# Fitting a helical minibinder to a response regulator

The surface covered by the binder lies mainly along two helices of a response regulator from an Acidobacteriota bacterium, with a neighbouring strand and loop. It is a patch of nonpolar side chains bordered by acidic ones. The binder has 77 residues in three helices.

Target sequence: MARRQETLLCIDDNQSSLNICKIILEDFGYKVLTASSAREGLEIFASHVIDAVILDYQMPEMNGELVAAEMRRTKPRVPILMLSGWVSLPESALQLVDEYVAKGDPVEFMLLAVQQVLSRGKKRKPVRAVTQSRVASYDSEARIV

Starting binder: QRNRYRWYRARWEALSEEQREALAEAWRDFEEELEAYHEAEEAGELSEEENERALSGLLAKFRRIRKYSRRLMRSAQ

The predicted pose of the binder on its target:
């Protein structure tokens, strides 16, 4: 293949989650970088070309919302997929991310969401324009529990 | 496009309870095997050859479950 290999960054303090992401996503041809803390994740994000981030919402010391906000501020076009054990995310977190997947879902849903955010990342609007239209689209089309 | 996650969720919910449980059990078993593999690797208990065989087996299992899952999702329509 002549296509460039896409690089994904998985940020999660749970090692089992990182192992699943890495093994599955590498099998699909992605390059996968992992970070086991928010700080490590932001350092890798700043120093590498990242095509999408898979980000855990609940991490010690700095939750995924704060990490997503920093990533949006520094590289606003990199798509963010958020993973959470919670059924729903607060409105402020939803405004920062491109897609959400519950960790209790079959792992195939994570793969589908990754493929989706990569296809949409090239059309992402700037953050300041996002707060009005993206929220309405997200809420009105119904989240899956 | 953003409908893809919701579309799969709806099909997951349309499966029979028996089908959902079988698929959920298969994914749970895979995740448990992956965790056991990681623990053994981290503990230094696997030779290079054992590591490669274990990982190859896990990936084959993942692909079988995914193929079955996709077949079920298509038929749930």
């Amino acid at each position: 293949m002549a296509r460039r290999q896409e690089t994904l960054l998985c940020i999660d303090d749970n090692q089992s989650s990182l192992n699943i992401c890495k093994i599955i996503l590498e099998d699909f041809g992605y390059k996968v970088l992992t970070a086991s803390s928010a700080r490590e994740g932001l350092e890798i994000f700043a120093s590498h070309v990242i095509d999408a981030v898979i980000l855990d919402y609940q991490m010690p010391e700095m939750n995924g919302e704060l990490v997503a906000a920093e990533m949006r501020r520094t590289k606003p076009r990199v798509p963010i997929l958020m993973l959470s054990g919670w059924v729903s995310l607060p409105e402020s977190a939803l405004q920062l991310v491109d897609e959400y997947v519950a960790k209790g879902d079959p792992v195939e849903f994570m793969l589908l969401a990754v493929q989706q955010v990569l296809s949409r990342g090239k059309k992402r609007k700037p953050v300041r324009a996002v707060t009005q239209s993206r929220v309405a689209s997200y809420d009105s089309e119904a989240r899956i529990v | 496009q953003r409908n893809r996650y919701r579309w799969y969720r709806a099909r997951w919910e349309a499966l029979s309870e028996e089908q959902r449980e079988a698929l959920a059990e298969a994914w749970r078993d895979f995740e448990e095997e992956l965790e056991a593999y990681h623990e053994a690797e981290e503990a230094g208990e696997l030779s290079e050859e054992e590591n490669e065989r274990a990982l190859s087996g896990l990936l084959a299992k993942f692909r079988r479950i995914r193929k079955y899952s996709r077949r079920l999702m298509r038929s749930a329509q």

All structures and outcomes here are computed, and none has been measured. Each round makes one or more swaps in the template, the best binder so far, and is judged against it.

## Round 1: Q1S and R63Q

Should Q1S and R63Q be adopted, the target is predicted to be held more weakly. No reliable complex emerges. Binder Gln1 has no lasting contact, whereas Arg63 pairs with target Asp27, so the lost charge is the likelier cause. The template stays.

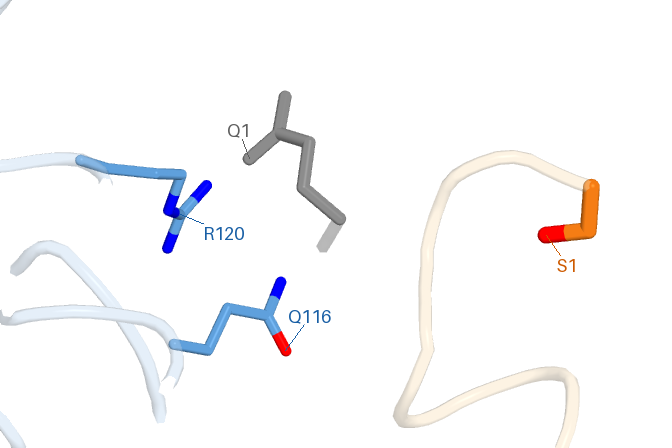
Q1S overlaid on the earlier pose near target Gln116 and Arg120, with the old side chain gray, the new orange and target residues blue. The close-ups each come from a single predicted structure, whose polar contacts are dashed; the text counts only contacts that most of the models share.

## Round 2: R2I, H38Y, R63T and R66W

This variant shows essentially unchanged predicted binding and is set aside. Position 2 stays out of contact, Tyr38 touches target Asn19 without histidine's hydrogen bond, and Thr63 gives up target Asp27. Trp66 trades target Phe28 and Leu111 for Leu112. The binder repositions and gains contacts elsewhere, which may offset these losses.

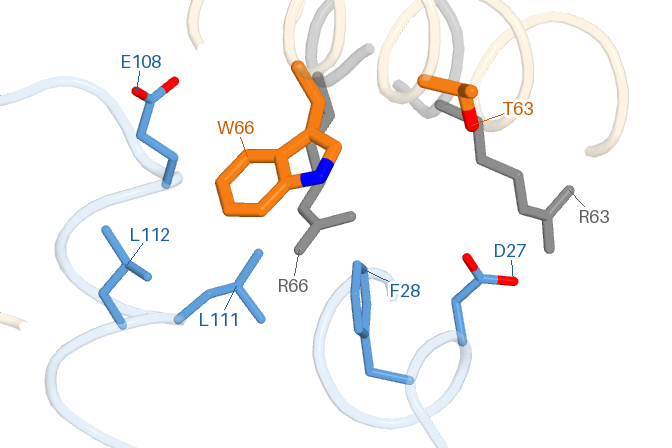
R66W and R63T with target Asp27, Phe28, Glu108, Leu111 and Leu112.

## Round 3: A24R and W27Y

Assessed with A24R and W27Y, the binder is predicted to outperform the template. Arg24 grazes target Gly104, while the smaller Tyr27 still covers target Pro106 and Val107. The binder resettles, bringing its Tyr5 to target Glu99 and Tyr100, and its Phe30 to target Ile24. Both swaps carry forward, their separate effects unknown.

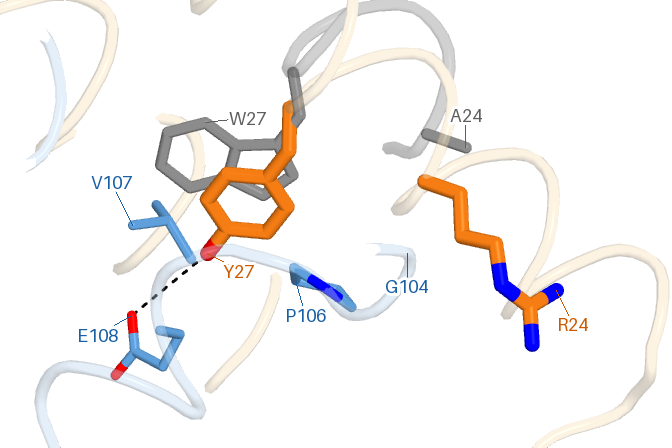
W27Y and A24R with target Gly104, Pro106, Val107 and Glu108.

## Round 4: H38F

For the H38F variant, predicted affinity improves. Histidine hydrogen-bonds to target Asn19. Phenylalanine cannot, but it stays against that residue and takes over target Ile23 from binder Leu34. A nonpolar ring seems to suit this isoleucine-rich helix, and the swap is kept.

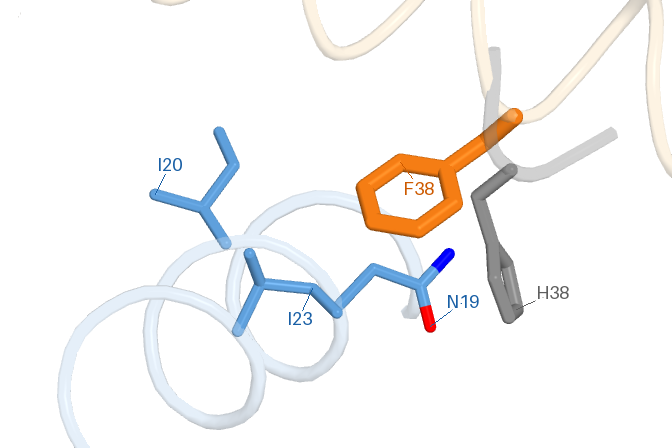
H38F with target Asn19, Ile20 and Ile23.

## Round 5: Y5R

Y5R on the target is a probable impairment in the model. Arginine forms a salt bridge with target Glu99 and preserves the hydrogen bond to the target's Tyr100 backbone, but loses tyrosine's contact with target Phe109. In these surroundings the charge apparently does not repay the ring, so Tyr5 stays.

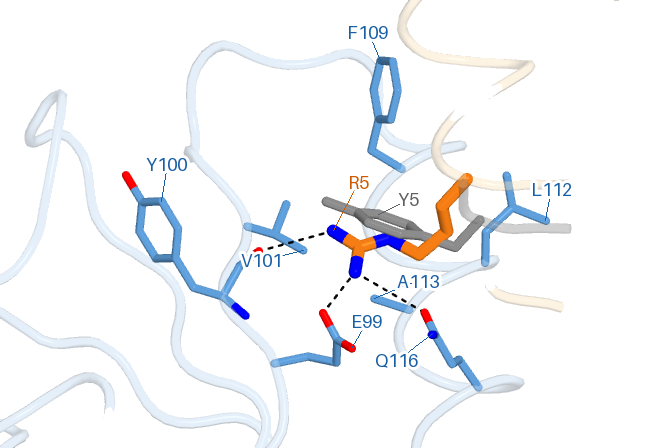
Y5R with target Glu99, Tyr100, Phe109, Leu112 and Ala113.

## Round 6: R9M and E31L

Should R9M and E31L be adopted, the target is expected to be held about equally tightly. Met9 keeps target Phe109 but forfeits arginine's salt bridge to Asp105. Where Glu31 rests on target Ile20, leucine only brushes Ile20 and Ile24. Gains and losses may cancel as the binder shifts, and neither swap is retained.

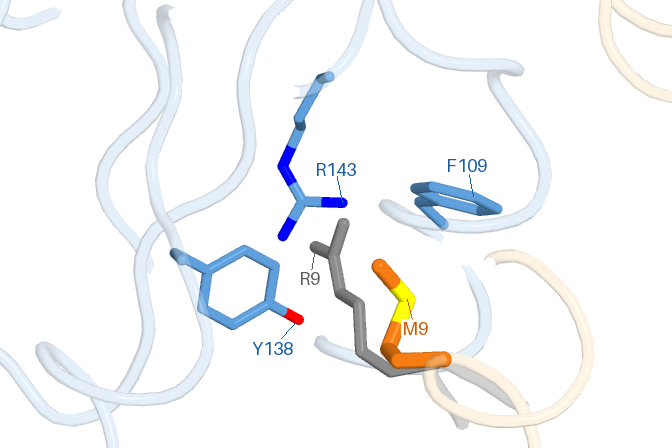
R9M with target Phe109, Tyr138 and Arg143, the old binder overlaid on the new pose.

## Round 7: Y5D, L34R, E35Y and F62L

This variant shows far poorer predicted binding, cannot be placed reliably and is dropped. Asp5 would bring like charge toward target Glu99, and Arg34 would put a charge against target Ile20. Tyr35 replaces a hydrogen-bond partner of target Ser16, and Leu62 shrinks a contact with target Ile24, Val107 and Leu111. The blame cannot be apportioned.

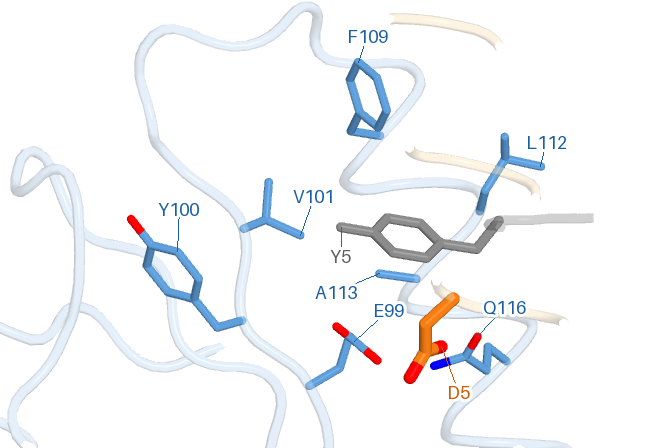
Y5D overlaid on the earlier pose, with target Glu99, Tyr100, Phe109 and Leu112.

## Round 8: E31L and F62L

Assessed with E31L and F62L, the binder is expected to surpass the template, and both swaps are kept. Leu31 again skims target Ile20 and Ile24, while Leu62 retains target Ile24 but releases Val107 and Leu111. These thinner contacts do not explain the gain, though removing an acid from beside the isoleucines may help.

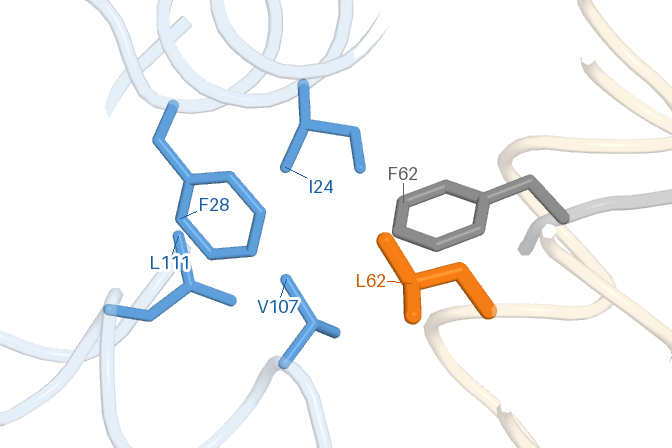
F62L with target Ile24, Phe28, Val107 and Leu111.

## Round 9: Y5R

For Y5R in the new template, computed affinity declines sharply. Binder Tyr5 now spreads across target Val101, Phe109, Leu112, Ala113 and Gln116. Of these, arginine keeps only Ala113, although it pairs with target Glu99. The lost coverage probably accounts for the fall, and the swap is rejected.

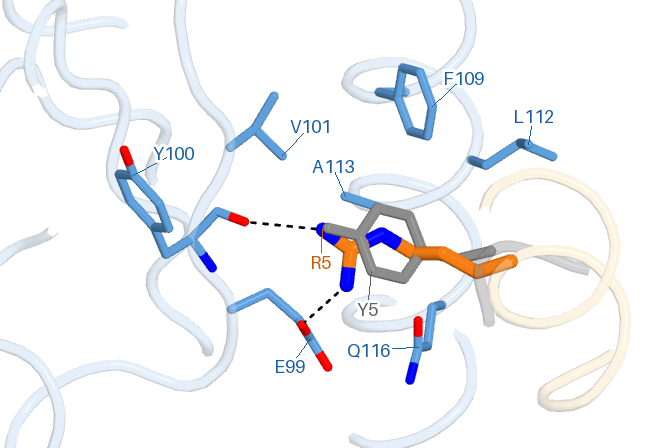
Y5R with target Glu99, Val101, Phe109, Leu112, Ala113 and Gln116.

## Round 10: L34F and R66I

L34F with R66I is a probable impairment by prediction, and the template stands. Phe34 trades target Ile24 for Ile23, while binder Phe38 loses target Ile20 and Ile23, suggesting crowding. The short, uncharged Ile66 cannot form arginine's salt bridge with target Glu108 and scarcely reaches Phe28 and Leu111.

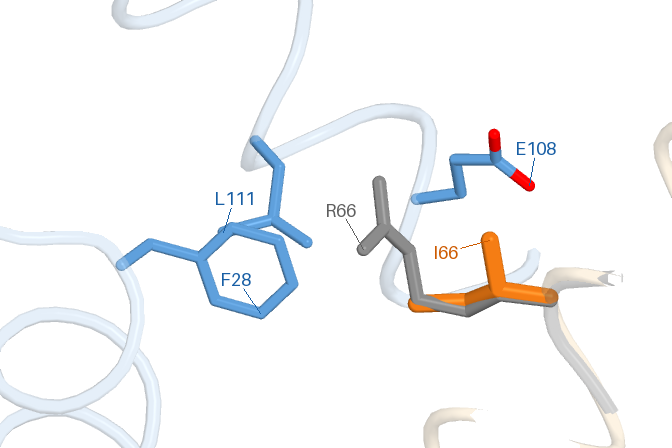
R66I with target Phe28, Glu108 and Leu111, the old binder overlaid on the new pose.

## Round 11: Y5R and R6E

Should Y5R and R6E be adopted, the target is predicted to be held far more weakly. Arg5 again pairs with target Glu99 but abandons most of tyrosine's nonpolar footprint. Glu6 loses the salt bridge that Arg6 makes to that same acid and finds no other partner. Neither is kept.

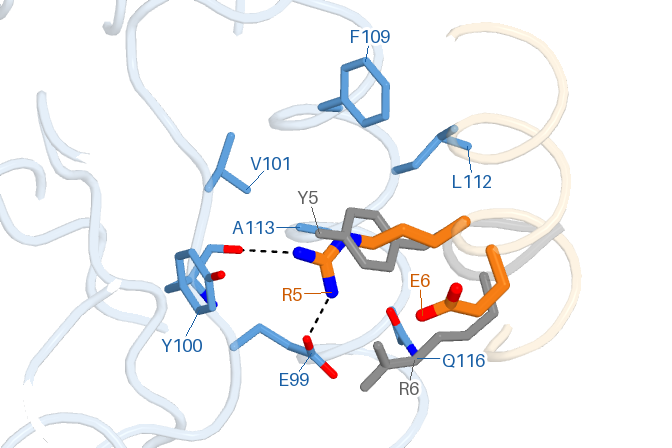
Y5R and R6E with target Glu99, Tyr100, Phe109 and Ala113.

## Round 12: Y8Q, Y27W, L31V and R70Q

This variant shows much poorer modelled binding and is discarded. Gln8 loses target Glu108, Trp27 loses target Pro106, and Val31 settles on target Ile20. Gln70 touches target Glu108 without arginine's salt bridge. As the binder shifts, its Tyr5 leaves target Leu112, Ala113 and Gln116, so the damage may be shared.

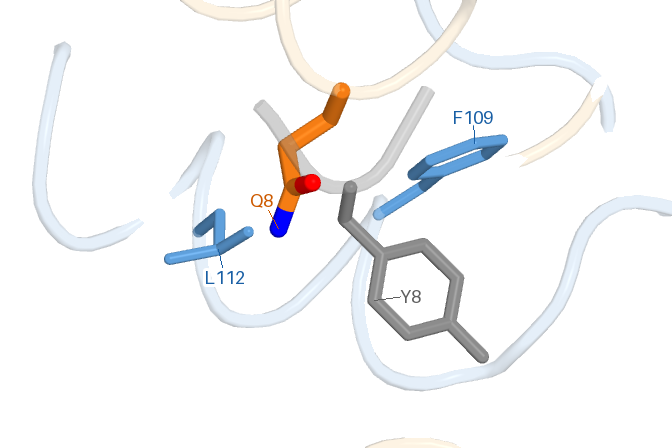
Y8Q with target Phe109 and Leu112, the old binder overlaid on the new pose.

## Round 13: N3S, Y5R, R6E and R9M

Assessed with these swaps, the binder is predicted to outperform the template, and all carry forward. Ser3 gives up asparagine's hydrogen bond to target Gln116, Glu6 grazes that residue, and Met9 keeps target Phe109. Arg5 now pairs with target Glu99, lies along Leu112 and Ala113, and hydrogen-bonds to Gln116. Binder Arg24 gains a salt bridge to target Asp105.

Only N3S and R9M distinguish this design from round 11, so one or both reverse the outcome. Perhaps Ser3 frees the target's Gln116 for Arg5.

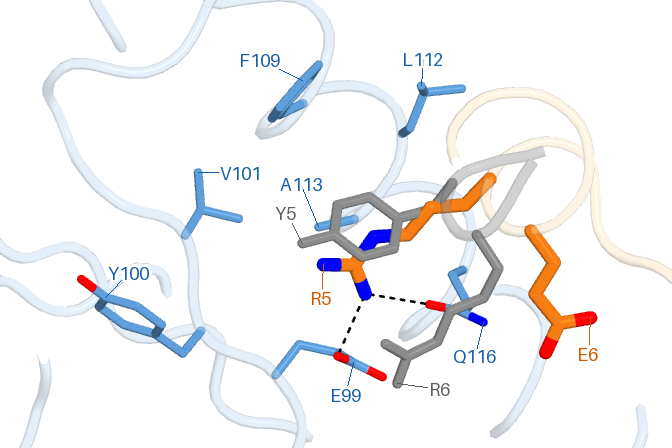
Y5R and R6E with target Glu99, Leu112, Ala113 and Gln116.

## Round 14: Q1M, L62A, R63N and R66S

For this variant, predicted affinity falls steeply, and no dependable complex forms. Position 1 has no lasting contact to lose. The other swaps shorten the binder's third-helix contacts with target Ile24, Phe28 and Leu111 and remove the charges facing Asp27 and Glu108, plausibly unmooring that helix. The template stays.

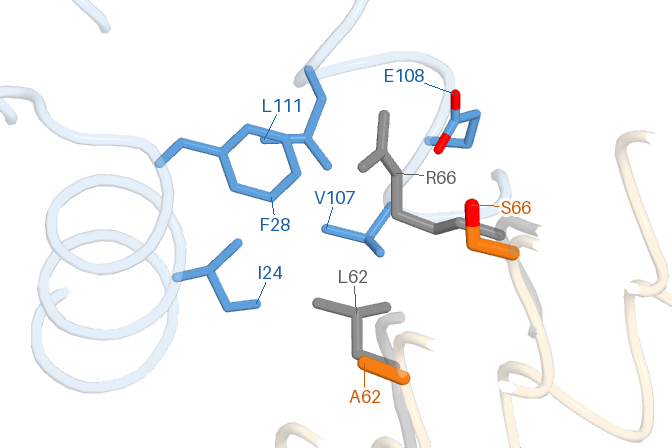
R66S and L62A overlaid on the earlier pose, with target Ile24, Phe28, Glu108 and Leu111.

## Round 15: L34F and N51A

L34F with N51A is a probable severe impairment in the model and is dropped. Phe34 meets target Ile20, Ile23 and Ile24 just as leucine does, and position 51 stays out of contact. Binder Tyr27 and Glu35 lose target Glu108 and Ile20, respectively. The ring may be too bulky, but the contacts hardly explain so large a fall.

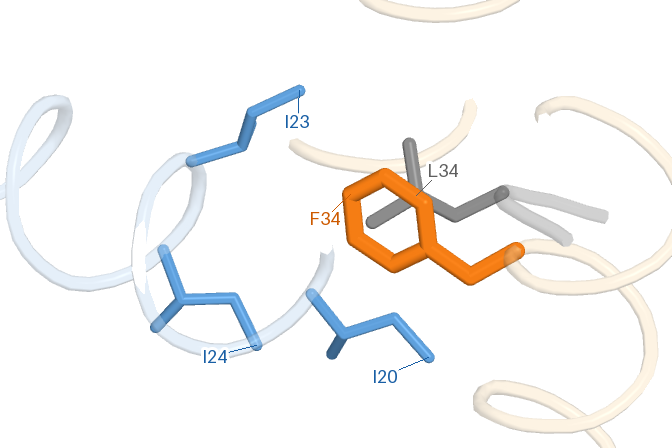
L34F with target Ile20, Ile23 and Ile24.

## Round 16: E39A

Should E39A be adopted, the target is expected to be held about as tightly. Neither side chain makes lasting contact. Binder Arg24 loses its salt bridge to target Asp105, suggesting that this pairing is dispensable. The template is unchanged.

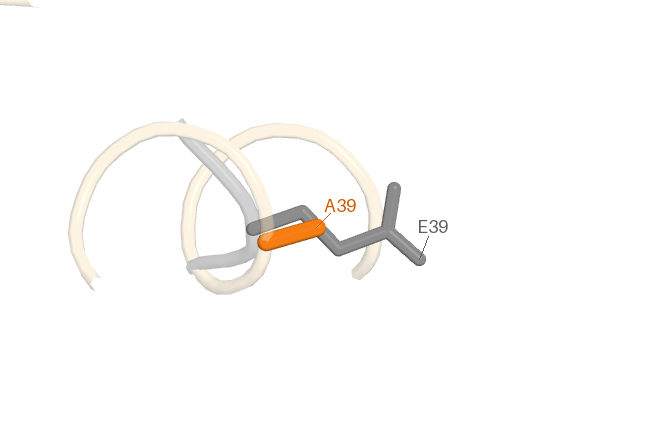
E39A, with no target residue close enough to be drawn.

## Round 17: R24Q, E35D, R63E and R66Y

This variant shows far poorer predicted binding, with no trustworthy placement, and is rejected. The swaps remove the arginines paired with target Asp105, Asp27 and Glu108, and shorten the side chain bonded to target Ser16. Glu63 would also face Asp27 with like charge, making repulsion a plausible contributor.

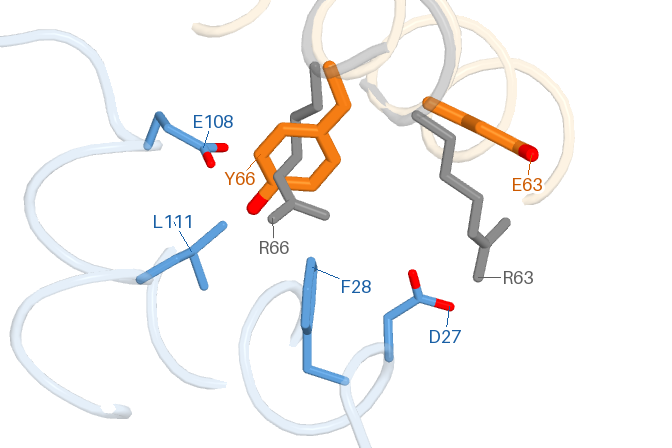
R66Y and R63E overlaid on the earlier pose, with target Asp27, Phe28, Glu108 and Leu111.

## Round 18: L55A and K67E

Assessed with L55A and K67E, the binder is predicted to fall far short of the template, which stays. Ala55 scarcely reaches target Ile23, where leucine rests, and binder Arg24 and Glu35 also lose contacts. Position 67 has no steady partner, though reversing its charge near an acidic surface could add to the cost.

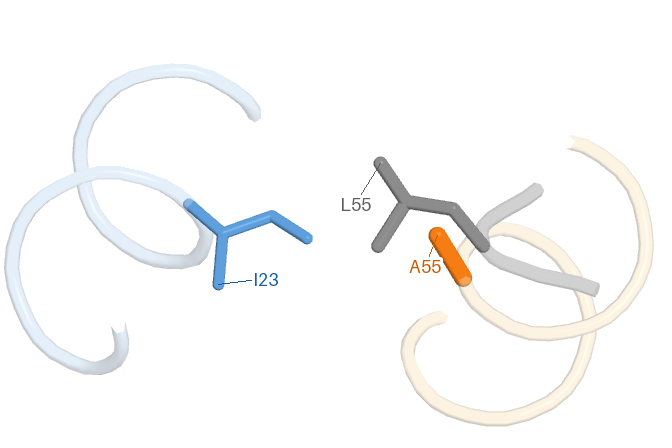
L55A with target Ile23.

## The resulting design

The best design comes from round 13 and carries N3S, Y5R, R6E, R9M, A24R, W27Y, E31L, H38F and F62L. It is predicted to bind far better than the starting binder, with a confidently modelled interface.

Final binder: QRSRREWYMARWEALSEEQREALREAYRDFLEELEAYFEAEEAGELSEEENERALSGLLAKLRRIRKYSRRLMRSAQ

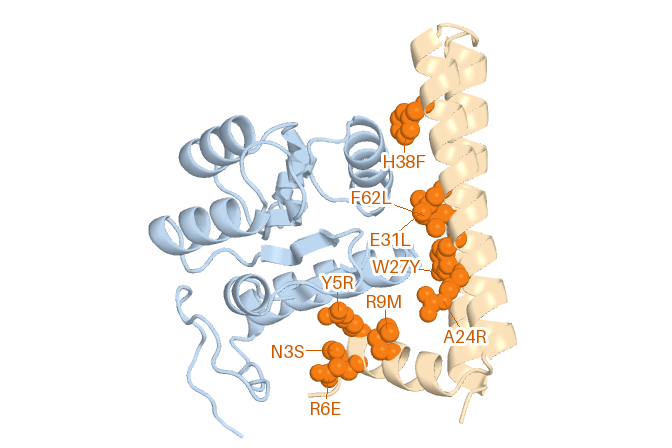
The final complex, with the target pale blue, the binder pale orange and side chains that differ from the start as orange spheres.

## What this target wants

The predictions favor nonpolar cover for target Ile20, Ile23 and Ile24, supplied by binder Phe30, Phe38 and leucines 34, 55 and 62. Binder Tyr8, Trp12 and Tyr27 lay aromatic rings across the target's Pro106 to Leu112 stretch, assisted by Met9.

At the acidic border they favor arginine, with binder Arg63 facing target Asp27, and Arg66 and Arg70 facing target Glu108, although these positions are only ever tested alongside other swaps. Position 5 needs a large side chain that reaches target Glu99 while covering Leu112 and Ala113. Tyrosine does this, and arginine is preferred only in company with N3S, R6E and R9M.

The predictions discourage designs with phenylalanine or arginine at binder position 34, alanine at 55 or 62, or acids facing the target's acids. A new salt bridge is best judged together with the nonpolar contact it displaces and the neighbours around it.